The binder, a nanobody, covered a surface where beta strands run alongside a helix in a ubiquitin-like domain-containing protein from Bdelloidea. None of these binders was made or assayed, so every structure and binding effect is a prediction. Numbering is sequential along each chain and follows no antibody scheme.

Target: MVKVWVQCDKNTSEKIKIGPDSDIDDLKQKIFGKADKGKYQATYKGHVLRPSAKVPQDTTDETSIIFSKIGDGPTPGL

Starting binder and first reference: QVQLVESGGGLVQAGGSLRLSCTASGYDDPFSAMAWYRQAPGKERELVAAIMILKQTKYADSVKGRFTISRDNTKNTVSLQMDSLKPEDTAVYYCNAHDYGLLDGRDYNFWGQGTQVTVSS

Modelled complex:
Amino acid sequence: MVKVWVQCDKNTSEKIKIGPDSDIDDLKQKIFGKADKGKYQATYKGHVLRPSAKVPQDTTDETSIIFSKIGDGPTPGL
Amino acid sequence: QVQLVESGGGLVQAGGSLRLSCTASGYDDPFSAMAWYRQAPGKERELVAAIMILKQTKYADSVKGRFTISRDNTKNTVSLQMDSLKPEDTAVYYCNAHDYGLLDGRDYNFWGQGTQVTVSS
Repeated sequence: MVKVWVQCDKNTSEKIKIGPDSDIDDLKQKIFGKADKGKYQATYKGHVLRPSAKVPQDTTDETSIIFSKIGDGPTPGL
Repeated sequence: QVQLVESGGGLVQAGGSLRLSCTASGYDDPFSAMAWYRQAPGKERELVAAIMILKQTKYADSVKGRFTISRDNTKNTVSLQMDSLKPEDTAVYYCNAHDYGLLDGRDYNFWGQGTQVTVSS
């Protein structure tokens, strides 16, 4: 298990545990659940992380993975 | 092994306040979600409030603005501050905790035994 710093929007960051080989999809499922994980986009150091990307292992409370809600179910591009 | 223990229920007059607390034991990680549900006699169990590991909240429309859910991730404790209580809030309140467990592919869902809240007019 490794610890990763995460936050939603500009809220306070939180430290959580996840498996060392987890990807962003796994992280979203841990945080938001299977049904809601697709509603969020992850960014790290200003870059969008794909769901298949490995969770960065160098996060800090000042430099965390940021989740933002991207839509109400359907994709914004309809 | 995992136990959720509710406290803080009781009898209160309309317009009063109660604070429910629930502490999980036997689980080392913070849960993905913690919630309060309630069930009045003859009614289905309904969600009252939920709080995610990142502190995002959801409330039933009937309690919005009156109830406040909070959690302490280090103690695995969830609380429900209930203000401006009404007779229709009378129910058994159940603590719920859910972990969307990725490591073994199983979801873990735990329930407390419930605490009675009675609001008299």

## Step 1: Ser32

Changing binder Ser32 to Glu in CDR1 was predicted to destabilize the complex. The serine had hydrogen-bonded to the backbone of target Lys30, in the helix. The glutamate variant could not be placed reliably, leaving the cause uncertain, and serine stayed.

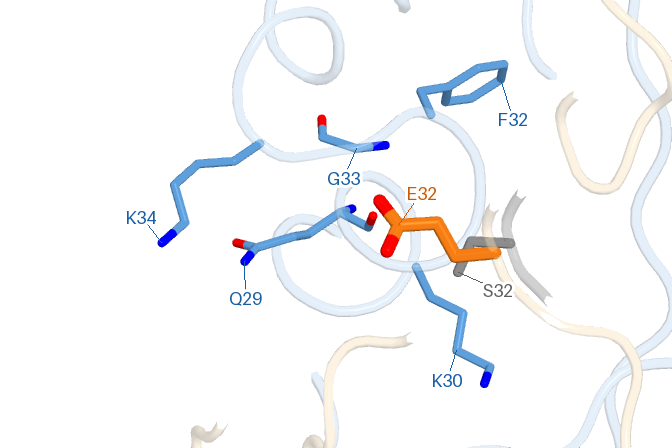
Ser32 to Glu, with the old side chain gray, the new one orange, and target residues including Lys30 and Gly33 blue. In every panel, a dashed line is a polar contact in that particular model; the text goes by what most predictions agree on, which may be fewer bonds.

## Step 2: Leu54

Leu54 to Phe in CDR2 left computed binding about level. Leucine lay against target Val6, Gln7, Cys8, Glu14 and Ile31, between strands and helix. The ring kept these neighbors and also reached target Phe32, apparently to no advantage, so the reference retained leucine.

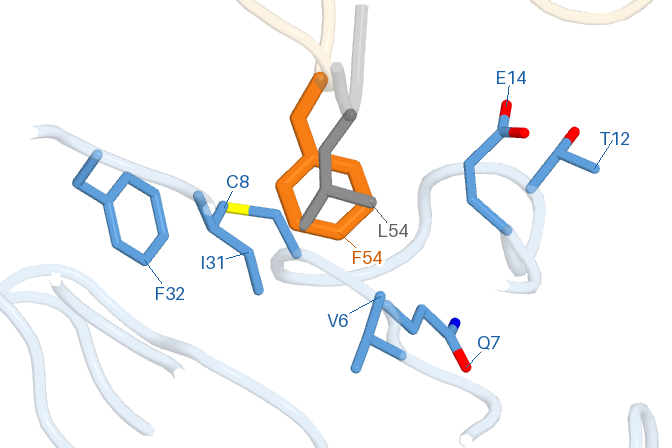
Leu54 to Phe among target Val6, Cys8, Ile31 and Phe32.

## Step 3: Tyr100

In CDR3, Tyr100 to Asn was computed to be roughly neutral. Packing against target Gln29, Phe32 and Gly33 gave way to hydrogen bonds with the backbone of target Gln29 and Lys30, while binder Leu102 reached target Ile18. Gains and losses presumably balanced, and tyrosine remained.

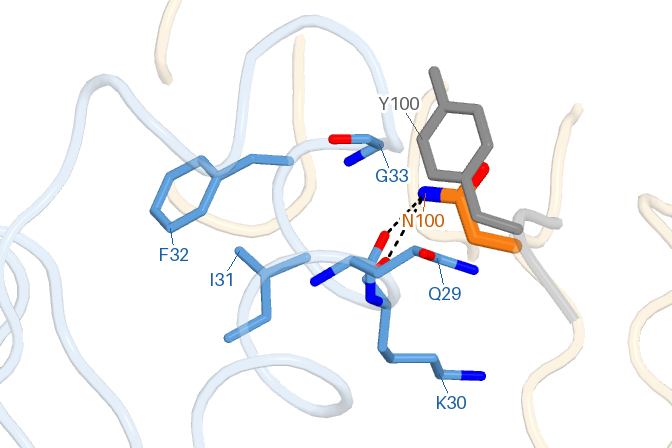
Tyr100 to Asn beside target Gln29, Lys30, Phe32 and Gly33.

## Step 4: Lys55, His98 and Leu103

With Lys55 to Gly, His98 to Asp and Leu103 to Val together, computed binding went up. Position 55 lost a salt bridge to target Glu14, position 103 left target Met1, and position 98 had no stable contact in either form. Binder Leu102 gained packing on target Ile18. These contacts hardly explain the gain, and no single edit can be credited. All three entered the reference.

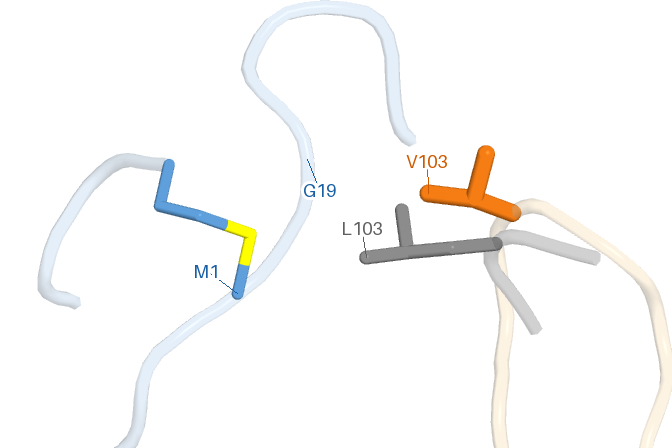
Leu103 to Val near target Met1 and Gly19.

## Step 5: Pro30

Pro30 to Thr in CDR1 was predicted to stabilize the complex and was kept. Proline had only grazed target Lys15, whereas threonine's backbone hydrogen-bonded to target Lys30. Binder Asp29 moved its salt bridge from target Lys17 to Lys30, and the backbone of binder Asp28 bonded to target Lys17. Removing proline's ring probably let the loop settle against both lysines.

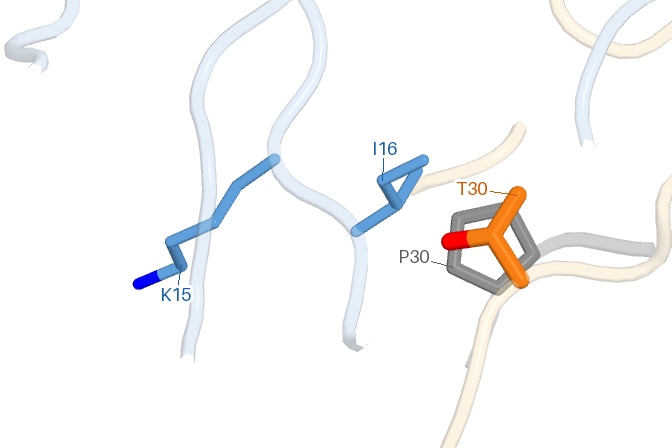
Pro30 to Thr beside target Lys15 and Ile16.

## Step 6: Asp29

Asp29 to Phe was computed to be unfavorable and was dropped. Aspartate had bonded to the backbone of target Lys17 and paired with target Lys30, neither of which a phenyl ring can do. The binder shifted, bringing its Phe31 onto the target but breaking the hydrogen bonds of its Asp28, Thr30 and Ser32.

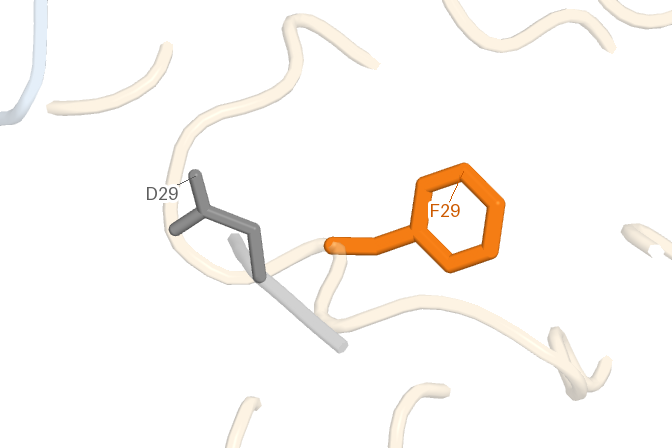
Asp29 to Phe, with the old binder overlaid on the new pose and no target residue near enough to draw.

## Step 7: Asp29, Gln56 and Gly101

Combining Asp29 to Phe, Gln56 to Arg and Gly101 to Asp sent computed binding down. Arg56 packed against target Phe32, which glutamine had only brushed, while Asp101 found no lasting partner. The pose shifted again and the same CDR1 bonds broke. Step 6 suggests the phenylalanine could suffice to explain this, leaving the other edits unresolved. The reference stood.

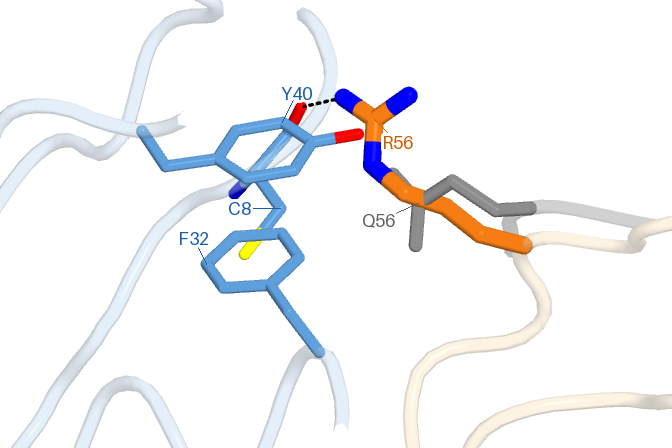
Gln56 to Arg near target Cys8, Phe32 and Tyr40.

## Step 8: Leu102

Leu102 to Asp was predicted to destabilize the complex, so leucine stayed. A glancing contact with target Gln29 disappeared, and in CDR1, Asp28 lost its bond to target Lys17 and Asp29 its packing there. The carboxylate gained no partner, and the nearby target Ile18, Leu27 and Asp26 probably offered it a poor environment.

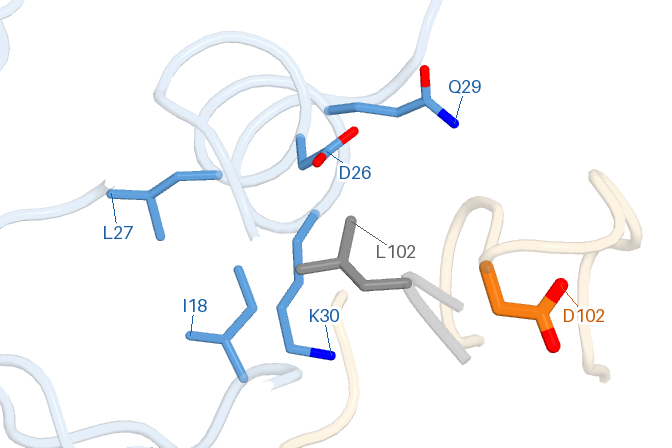
Leu102 to Asp near target Ile18, Asp26, Leu27 and Gln29.

## Step 9: Ser32

Computed binding went down sharply with Ser32 to Arg, which was discarded. Arginine traded serine's bond to the target Lys30 backbone for one to target Gln29 and spread over the helix end, while binder Tyr100 lost target Gly33. Together with the glutamate result, this suggests that long side chains of either charge fit badly here.

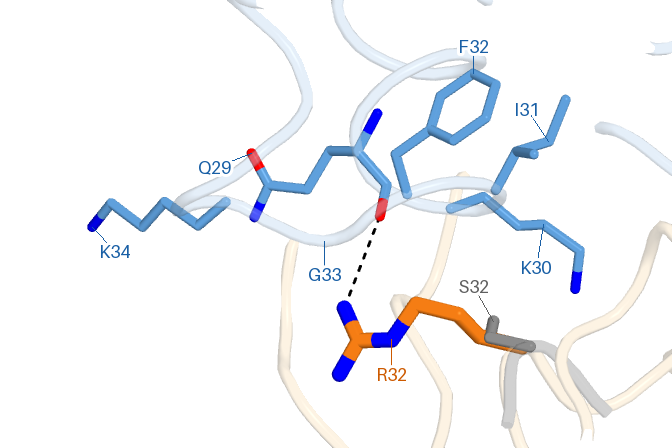
Ser32 to Arg against target Gln29, Lys30, Ile31 and Gly33.

## Step 10: Gly101

Gly101 to Asp alone was computed to be strongly favorable and joined the reference. Neither residue held the target directly. Next door, however, binder Leu102 gained a main-chain hydrogen bond with target Gly19 and packing against target Leu27. Replacing a flexible glycine may have steered CDR3 into a shape that seated this leucine. In step 7, the accompanying edits had apparently masked the benefit.

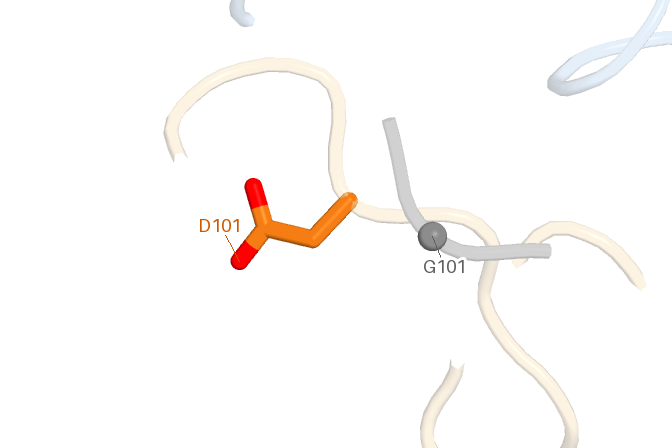
Gly101 to Asp, with no target residue close enough to show.

## Step 11: Leu102

Leu102 to Pro brought computed binding down and was not kept. Proline still touched target Ile18 and Asp26 but lost target Leu27, Lys30 and the bond to Gly19. That fits a residue with shorter reach and no backbone amide hydrogen to donate.

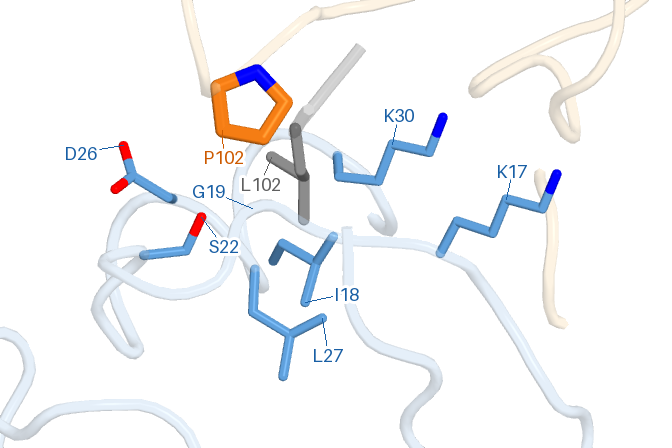
Leu102 to Pro among target Ile18, Gly19, Asp26 and Leu27.

## Step 12: Leu54

Leu54 to Ile was predicted to destabilize the complex greatly. The isomer lost target Val6, Gln7 and Glu14, and new contacts with target Phe32 and Asn11 did not compensate. Since phenylalanine had been tolerated, branching next to the backbone seems a likelier problem than size. Leucine remained.

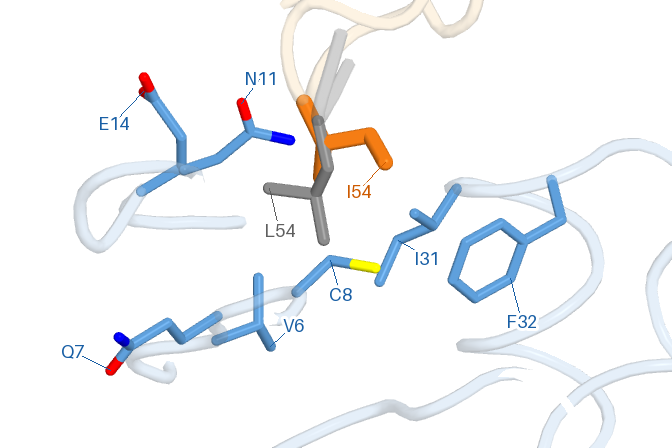
Leu54 to Ile among target Val6, Cys8, Asn11 and Ile31.

## Step 13: Asp29

Asp29 to Trp was computed to be highly unfavorable, leaving the reference unchanged. The indole gave up target Lys17 and Lys30 without finding another partner. As with phenylalanine, binder Asp28, Thr30 and Ser32 lost their hydrogen bonds, suggesting that an aromatic here disturbs the whole loop.

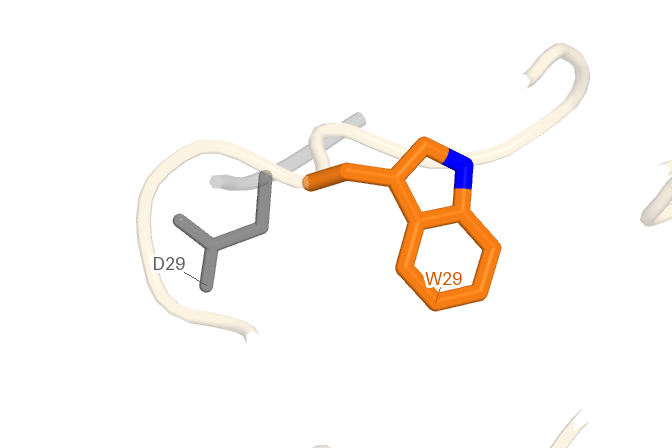
Asp29 to Trp, with the old binder superposed on the new pose and no target residue within drawing range.

## Step 14: Leu54, Asp99 and Tyr100

After Leu54 to Ser, Asp99 to Gly and Tyr100 to Trp, computed binding went down steeply. Serine lost leucine's packing on the strands, glycine removed a salt bridge to target Lys30, and tryptophan held only target Gln29. The binder also shifted. The cost cannot be divided among these edits, and none was carried forward.

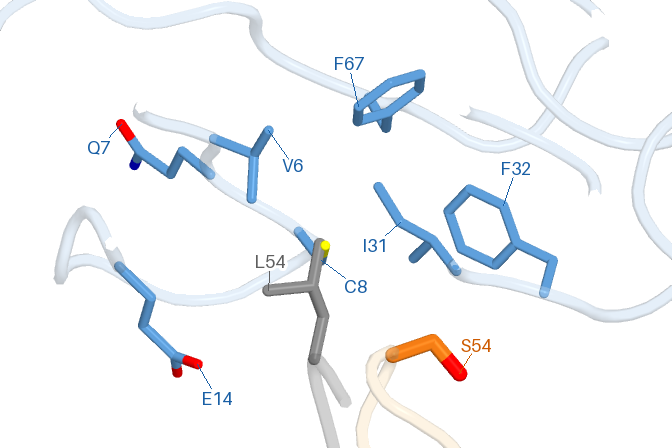
Leu54 to Ser near target Val6, Cys8, Ile31 and Phe32.

## Step 15: Asp29

Asp29 to Asn was predicted to stabilize the complex and entered the reference. The amide gave up the salt bridge to target Lys30 but kept packing on target Lys17 and bonded to its backbone. Binder Thr30, Ile53 and Val103 gained packing on target Ile16, Ile31 and Lys17, respectively. Compact shape and hydrogen bonding thus seemed to matter more here than charge.

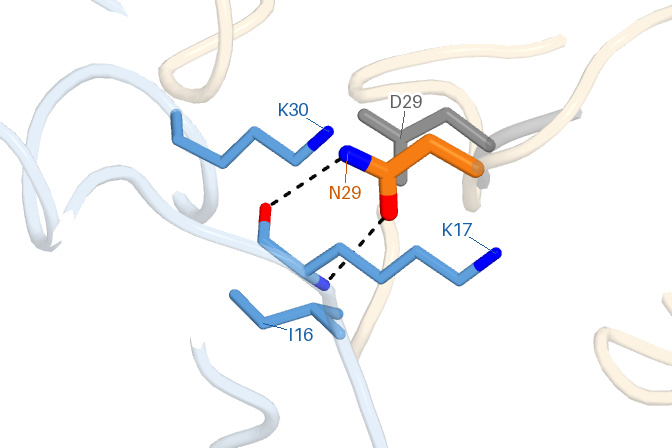
Asp29 to Asn beside target Ile16, Lys17 and Lys30.

## Step 16: Asp99

Asp99 to Gln was computed to be very unfavorable and was dropped. The salt bridge to target Lys30 vanished, as did the bond from binder Leu102 to target Gly19. Binder Tyr27 picked up a hydrogen bond to the lysine, probably a poor substitute for its only remaining charged partner on the binder.

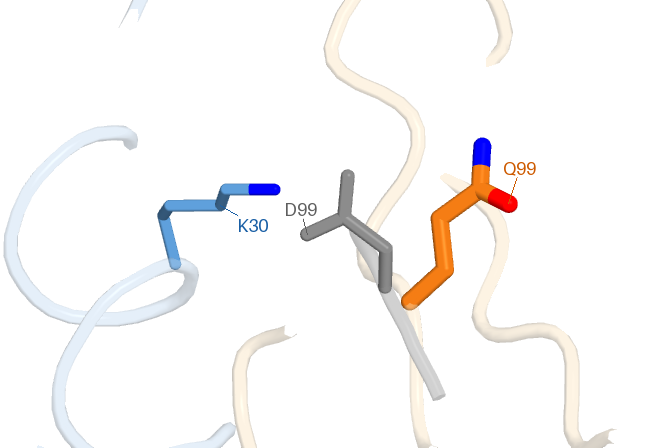
Asp99 to Gln near target Lys30.

## The resulting design

The best design came from step 15, with computed binding far above the start. It carried Asp29 to Asn, Pro30 to Thr, Lys55 to Gly, His98 to Asp, Gly101 to Asp and Leu103 to Val, and its interface was predicted with confidence.

Final binder: QVQLVESGGGLVQAGGSLRLSCTASGYDNTFSAMAWYRQAPGKERELVAAIMILGQTKYADSVKGRFTISRDNTKNTVSLQMDSLKPEDTAVYYCNADDYDLVDGRDYNFWGQGTQVTVSS

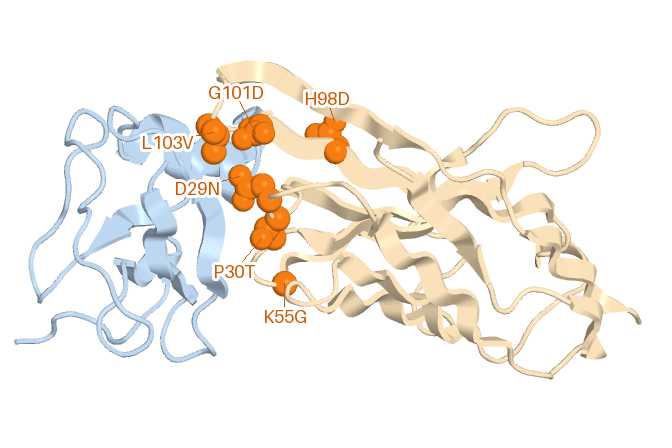
The final complex, with the target pale blue, the binder pale orange and side chains differing from the start as orange spheres.

## What this target wants

The predictions favored polar contacts around target Lys17 and Lys30, flanked by hydrophobic packing. In CDR1, that meant compact hydrogen-bonding residues: Asp28, Asn29, Thr30 and Ser32. In CDR2, Leu54 fitted between strands and helix, with Met52 on target Phe32 and Ile53 on target Ile16 and Ile31. In CDR3, the models preferred an acid at 99 for target Lys30, leucine at 102 for target Ile18 and Leu27, and aspartate over glycine at 101, apparently for loop shape.

On the binder, the predictions argued against aromatics at 29, proline at 30 or 102, long charged residues at 32, isoleucine at 54, an acid at 102 and loss of the charge at 99.